# Shaping a minibinder against a MoaF-like protein

The target is a MoaF-like domain-containing protein from an unclassified Actinoplanes, possibly just one domain of it.

Target sequence: MTDIAEATEIPAGYSFDIDFQLFQSRITFTSPTQLIFAILTGSQAGLSQTVDYQSIPLRPGLFAVSWQEPNHTTVVHLEDFAEGRVHANLTQPDGTFLRLSGTILS

Starting binder: GFADEEEIVEYFVRRISAALGRELTPRERDAVRNAVREMGLDPDDPEEVERAADEQVAIFYRFVAN

Folding the sequences together gives this model.
Amino acid sequence: MTDIAEATEIPAGYSFDIDFQLFQSRITFTSPTQLIFAILTGSQAGLSQTVDYQSIPLRPGLFAVSWQEPNHTTVVHLEDFAEGRVHANLTQPDGTFLRLSGTILS
Amino acid sequence: GFADEEEIVEYFVRRISAALGRELTPRERDAVRNAVREMGLDPDDPEEVERAADEQVAIFYRFVAN
């Protein structure tokens, strides 16, 4: 795979960083079914979780990636590699709905 | 209501600062400004603005508070 912005599937082992402004995070797609989400900066720096995910390719370079954290927070990312953006929706176990947007670091 | 987007941003900053017990850093203020811009809030809809403020406080608690 030579260009994620044109990809029709996420390459095995692909890793990228996201600047959500308030913190930075890293996603690593360790297998077709697992990823590691890590917080790199801020008060929660060092937090890391391995989760089972689903990816739905919406168009080249744009994927809907979803998973549930062990604490039952549901996460949906729109990972737009063509535009260099991530839009994240989190629903926490108590129903609190959080929406964040970030830029993909190169 | 609010007069414009910047007034909403300053309101969010005050709400978050009160919740955290400190002033926001310039980077944190920029994050709030970007979030308000992306939400497309109606300044004449105070209930929408209040729900969005509550969400921003919760985001700061989730990712920023110690």
């Amino acid at each position: 795979m030579t260009d994620i912005a044109e990809a029709t599937e996420i390459p095995a082992g692909y890793s990228f960083d996201i600047d959500f402004q308030l913190f930075q995070s890293r996603i690593t797609f360790t297998s077709p079914t697992q990823l590691i989400f890590a917080i790199l900066t801020g008060s929660q720096a060092g937090l890391s979780q391995t989760v089972d995910y689903q990816s739905i390719p919406l168009r080249p370079g744009l994927f809907a990636v979803s998973w549930q954290e062990p604490n039952h927070t549901t996460v949906v990312h729109l990972e737009d590699f063509a535009e260099g953006r991530v839009h994240a929706n989190l629903t926490q176990p108590d129903g609190t709905f959080l929406r964040l947007s970030g830029t993909i670091l190169s | 209501g609010f007069a414009d987007e910047e007034e909403i941003v300053e309101y969010f900053v005050r709400r978050i600062s009160a919740a955290l017990g400190r002033e926001l850093t310039p980077r944190e203020r920029d994050a709030v400004r970007n979030a308000v811009r992306e939400m497309g809030l109606d300044p004449d809809d105070p209930e929408e603005v209040e729900r969005a403020a509550d969400e921003q406080v919760a985001i700061f608690y989730r990712f920023v508070a110690n």

The 66-residue binder docks through its second and third helices. On helix 2, Arg27 pairs with target Asp19 and holds Gln21, Glu28 and Ala31 lean on target Leu22, and Glu38 reaches target Arg85 and Ser101. Helix 3 lays Ile59, Phe60, Phe63 and Val64 across a hydrophobic patch formed by target Leu22, Phe23, Leu98 and Leu100. Alongside, binder Glu55 and Arg62 form salt bridges with target Arg99 and Glu69, respectively.

All structures and outcomes here are computed predictions, and none was measured in a lab. Each trial mutates the best design so far, called the reference, and is judged against it.

## 1. R27N + E55A

Predicted affinity rises, and this pair enters the reference. Asn27 keeps the hydrogen bond to the backbone of target Gln21 but gives up the Asp19 salt bridge. Ala55 loses the salt bridge and hydrogen bond to target Arg99 and only grazes Phe97 and Leu98. Meanwhile, binder Asp30 gains a hydrogen bond to Gln21 and Phe63 reaches target Ile39, although Arg62 lets go of target Gln44 and Leu98. Shorter side chains may let the helices settle better, but neither mutation can be credited alone.

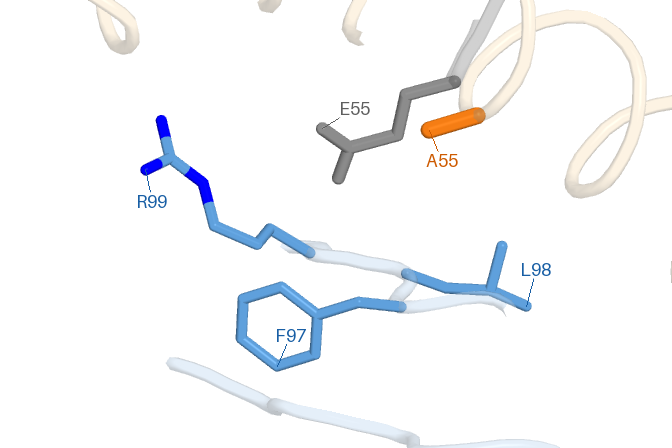
E55A beside target Phe97, Leu98 and Arg99, with the old side chain gray, the new one orange and the target blue. In every panel, a dashed line is a polar contact in that particular model; the text goes by what most predictions agree on, which may be fewer bonds.

## 2. E28Y

Predicted binding is reduced, so Glu28 stays. The glutamate rested against target Leu22, whereas the tyrosine only skims Leu22 and Gly42. Binder Asn27, Asp30 and Ala31 all lose hold of target Gln21, despite new contacts from Ala35 and Arg62. The ring probably nudges helix 2 out of register.

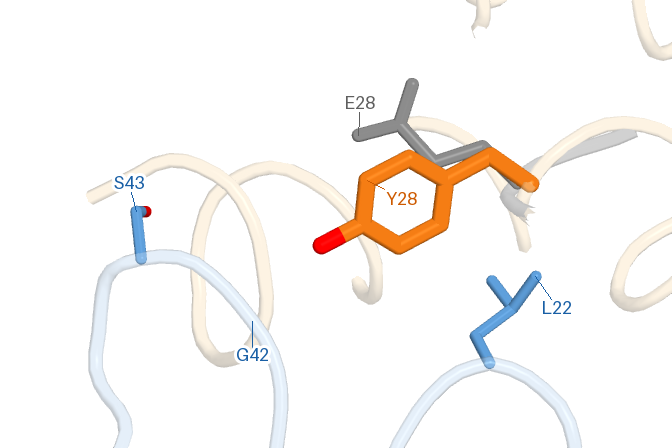
E28Y near target Leu22, Gly42 and Ser43, with the old binder laid onto the new pose.

## 3. A55F

Predicted affinity falls sharply, and the binder can no longer be placed with confidence. Ala55 sits just off target Phe97 and Leu98. That gap once took a flexible glutamate, but a rigid ring may be too much for it. We keep alanine.

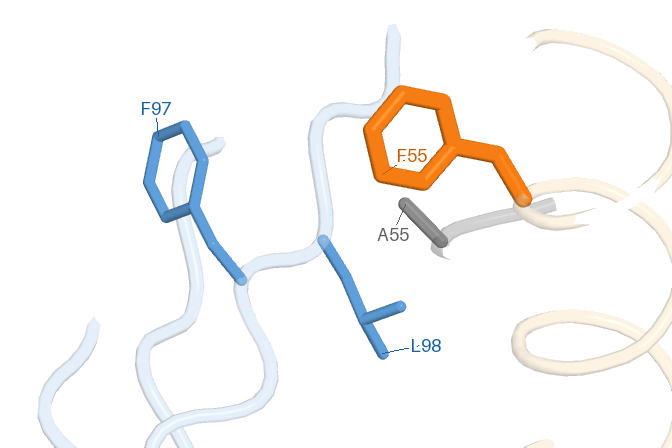
A55F beside target Phe97 and Leu98.

## 4. N27D + F63V

This pair greatly reduces predicted binding, gives no reliable pose and is dropped. Aspartate lacks the amide donor that Asn27 can offer the backbone of target Gln21. Valine is much shorter than Phe63, which spans target Phe23, Ile39 and Leu100. Either loss could be responsible.

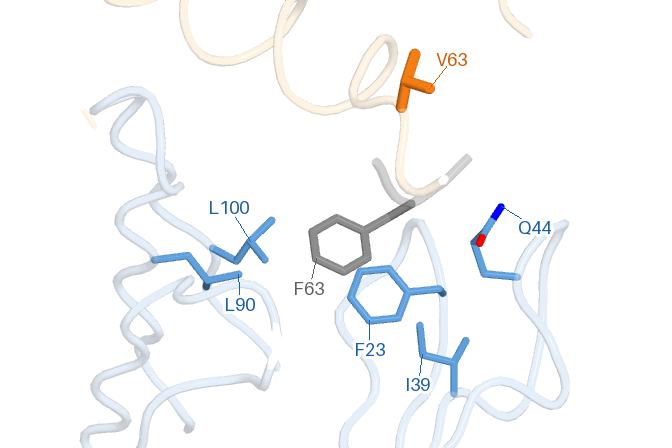
F63V among target Phe23, Ile39, Leu90 and Leu100, with the variant laid onto the earlier pose.

## 5. E48A

Predicted binding is essentially unchanged, and the reference stands. This helix 3 position makes no lasting contact with the target as either glutamate or alanine, so its charge seems to matter little.

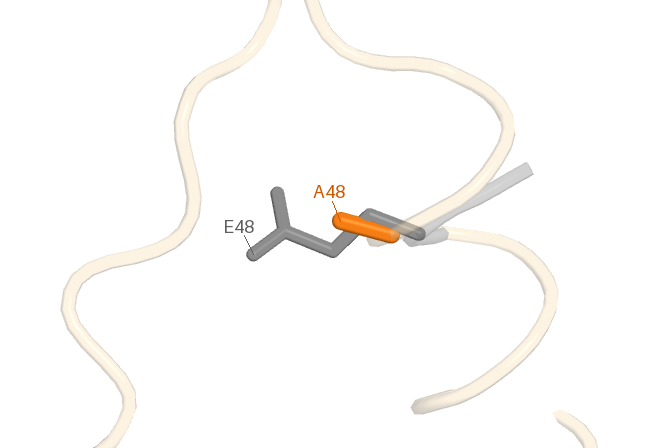
E48A, with no target residue close enough to draw.

## 6. F60M + N66S

Predicted affinity falls steeply, and neither mutation is kept. Met60 still lies against target Leu22, and the terminal Ser66 brushes target Ser43 and Gln44, much as asparagine brushed Gln44. Helix 3 gains contacts with target Gln44 and Phe37, but binder Asn27, Asp30 and Asn34 lose their hydrogen bonds to Gln21. Perhaps the Phe60 ring helps position helix 2.

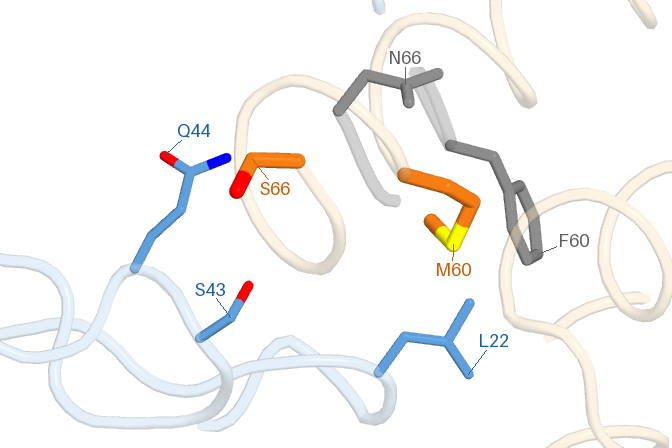
F60M and N66S with target Leu22, Ser43 and Gln44.

## 7. A58L + F63N

Here predicted binding is severely reduced, with the docking left uncertain, so the reference holds. Ala58 lies close to target Gln92, Thr96 and Leu98, where leucine may crowd. Asn63 offers a small polar amide to the hydrophobic patch that phenylalanine covered. Both are plausible causes.

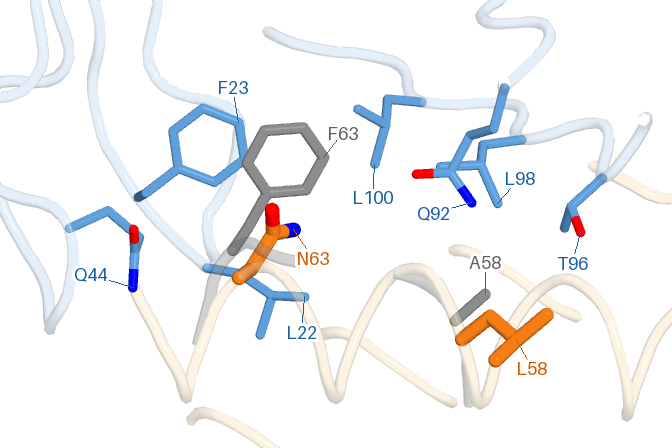
A58L and F63N near target Phe23, Gln92, Thr96, Leu98 and Leu100, with the variant laid onto the earlier pose.

## 8. D30V + F60H

Predicted affinity falls a long way, no convincing pose emerges, and the pair is discarded. Valine cannot make Asp30's hydrogen bond to target Gln21. Histidine keeps a ring at position 60, but a smaller, more polar one that probably suits target Leu22 less well.

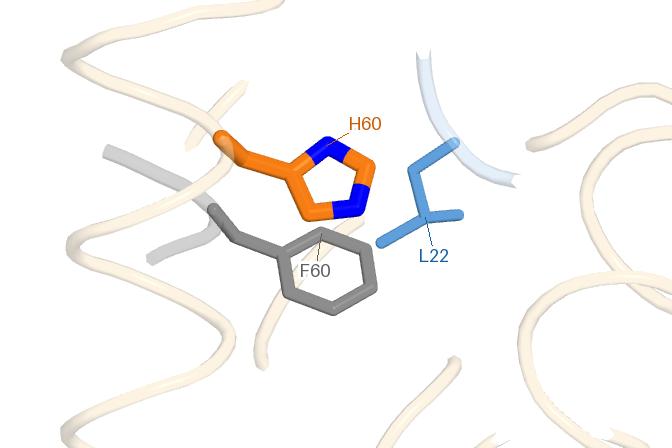
F60H beside target Leu22.

## 9. A55I + R62M

The result is a large fall in predicted affinity, with no dependable placement, and we keep neither. Methionine cannot replace Arg62's salt bridge to target Glu69. Branched isoleucine may also crowd target Phe97 and Leu98, as suspected for phenylalanine at position 55.

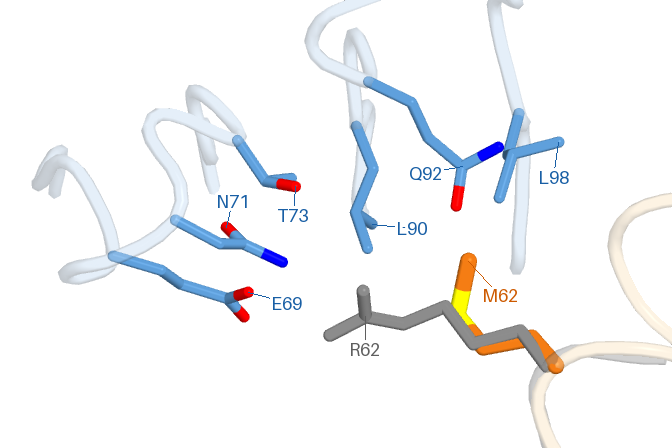
R62M near target Glu69, Thr73, Gln92 and Leu98, with the variant laid onto the earlier pose.

## 10. M39E + Y61E

Predicted binding is improved, and both mutations join the reference. On helix 2, Met39 only grazed target Arg99, while Glu39 forms a salt bridge with it, giving that arginine the acidic partner it has lacked since E55A. Position 61 makes no persistent contact before or after. The salt bridge is the likelier explanation, though it is not tested alone.

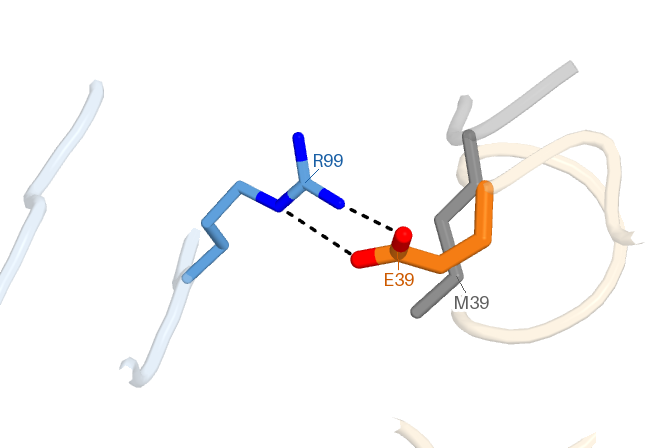
M39E beside target Arg99.

## 11. A18E

Predicted affinity barely moves, so Ala18 remains. This helix 1 site has no stable target contact, and the added carboxylate finds no partner there.

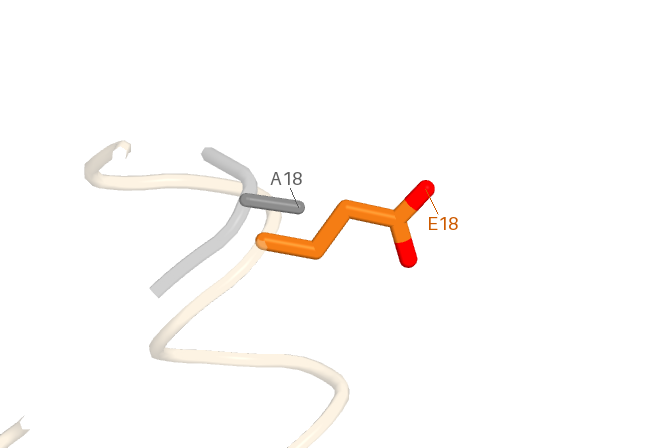
A18E, with no target residue near enough to show.

## 12. N66F

Predicted binding is about the same, and the mutation is not adopted. Asn66 has no regular contact in this reference, and phenylalanine just brushes target Ser43. Binder Arg62 regains a backbone hydrogen bond to target Gln44 without evident benefit. The chain end seems to have room for a ring but little to offer it.

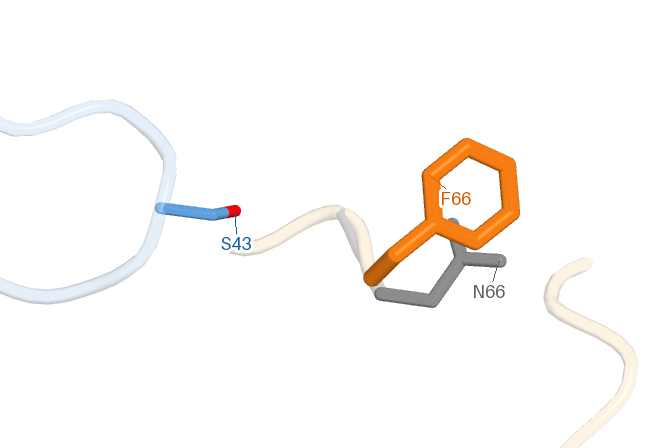
N66F near target Ser43.

## 13. I59W

Predicted affinity falls drastically and the pose becomes unreliable, so Ile59 stays. Isoleucine nestles against Leu98 and Leu100 on a target strand. Tryptophan is hydrophobic too, but its broad indole probably cannot fit without lifting helix 3 away.

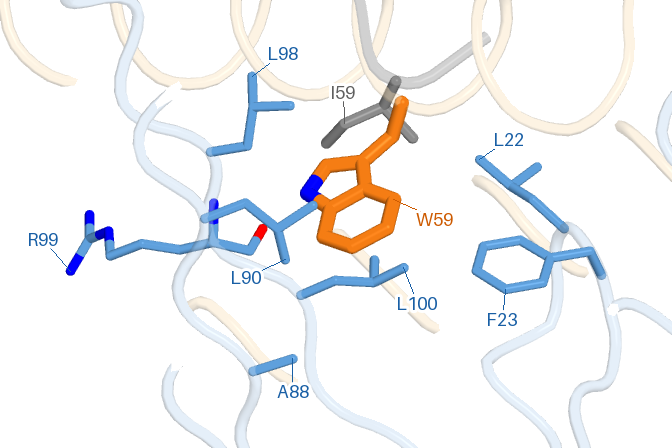
I59W among target Leu22, Phe23, Leu90, Leu98 and Leu100.

## 14. V64S + N66L

Predicted binding is reduced, and the reference is retained. Ser64 keeps hydrogen bonding to target Ser43 and adds a bond between the backbones, but loses valine's packing against target Leu22. Binder Arg62 also loses its Glu69 salt bridge. Leu66, like asparagine, stays largely clear of the target, which points to the lost valine as the likelier cause.

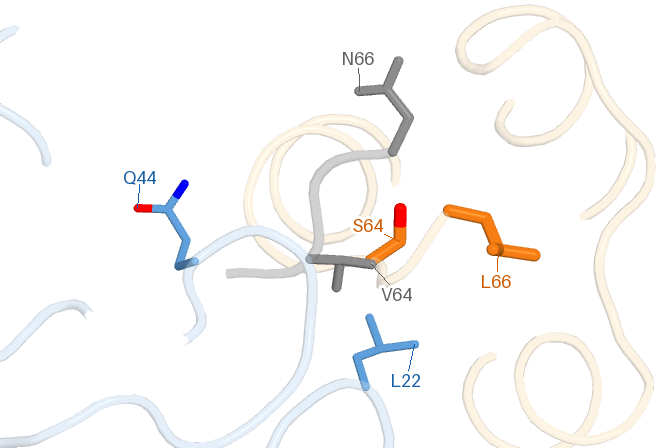
V64S and N66L with target Leu22 and Gln44.

## 15. A65G

Predicted affinity rises, and Gly65 is carried into the reference. Just past helix 3, alanine lightly touched target Ser43, and glycine lightly touches both Ser43 and Gln44. Binder Glu61 and Arg62 now make backbone hydrogen bonds to Gln44. Removing the methyl group may let the helix end fit more closely against this target loop.

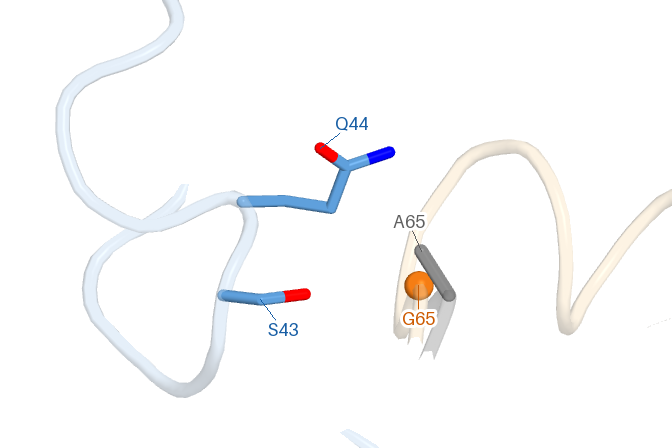
A65G beside target Ser43 and Gln44.

## 16. E39W + F60V

Predicted binding is greatly reduced, and both mutations are set aside. Trp39 lies against target Arg99 but cannot form the salt bridge, and Val60 scarcely reaches target Leu22. Binder Ile16 and Val64 pick up contacts, yet Ala31 leaves Leu22, and Asn27 and Asp30 release Gln21. The Gln21 loss echoes trial 6, again suggesting that Phe60 supports helix 2.

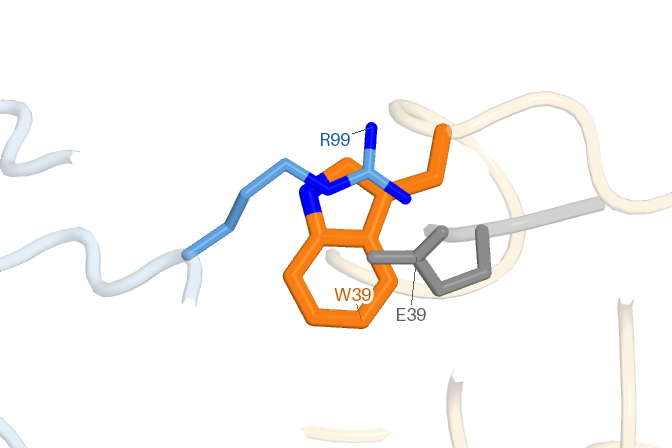
E39W beside target Arg99.

## 17. F63L + N66Q

Predicted affinity falls heavily, no trustworthy pose is found, and the reference stands. By now Phe63 contacts target Phe23, Phe37, Ile39, Leu90 and Leu100, a pocket that leucine probably underfills. Asn66 makes a backbone hydrogen bond to target Ser43, which glutamine might disturb. Since position 66 tolerated phenylalanine earlier, suspicion falls mainly on F63L.

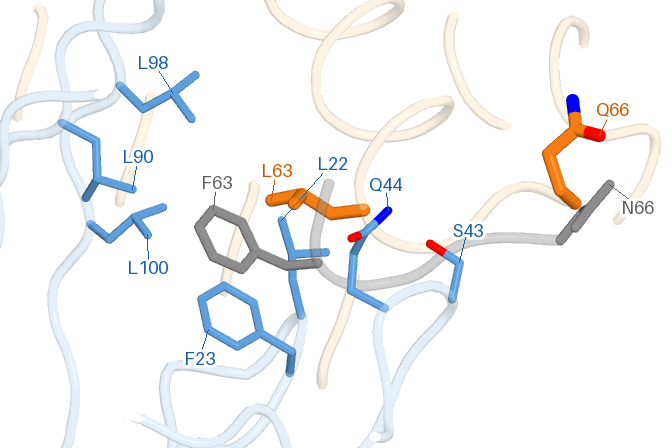
F63L and N66Q near target Phe23, Ser43, Gln44, Leu90 and Leu100.

## The best design

The best design, from trial 15, carries R27N + M39E + E55A + Y61E + A65G. Its predicted binding is greatly improved over the start, and its interface is modelled with confidence.

Final binder: GFADEEEIVEYFVRRISAALGRELTPNERDAVRNAVREEGLDPDDPEEVERAADAQVAIFERFVGN

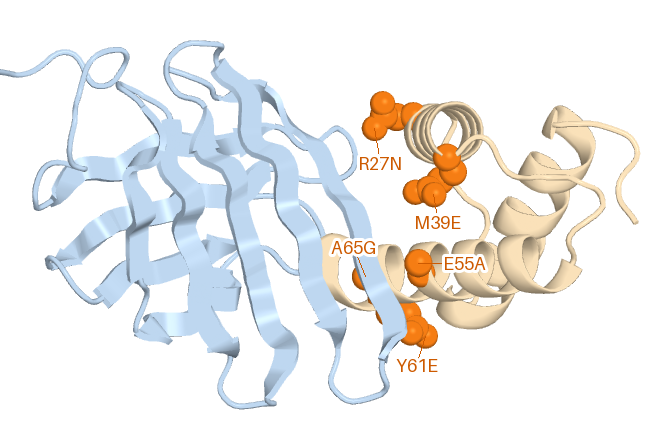
The final complex, with the target pale blue, the binder pale orange and the side chains that differ from the start as orange spheres.

## What this target wants

The predictions favor a closely fitted hydrophobic core on helix 3: Phe63 in the pocket around target Phe23 and Leu100, Ile59 against Leu98 and Leu100, and Phe60 and Val64 on Leu22. Every variant replacing either phenylalanine fares far worse, though each carries a second mutation.

Around that core, they favor polar partners for target Gln21 at binder positions 27, 30 and 34, an acid at 39 for target Arg99, and arginine at 62 for target Glu69. Alanine suits position 55, and glycine at 65 appears to help the helix end meet the target's Ser43 and Gln44 loop.

They disfavor bulky rings at binder positions 28, 55 and 59, and trading core packing for a hydrogen bond. The single mutations tried at 18, 48 and 66 make little difference to predicted binding.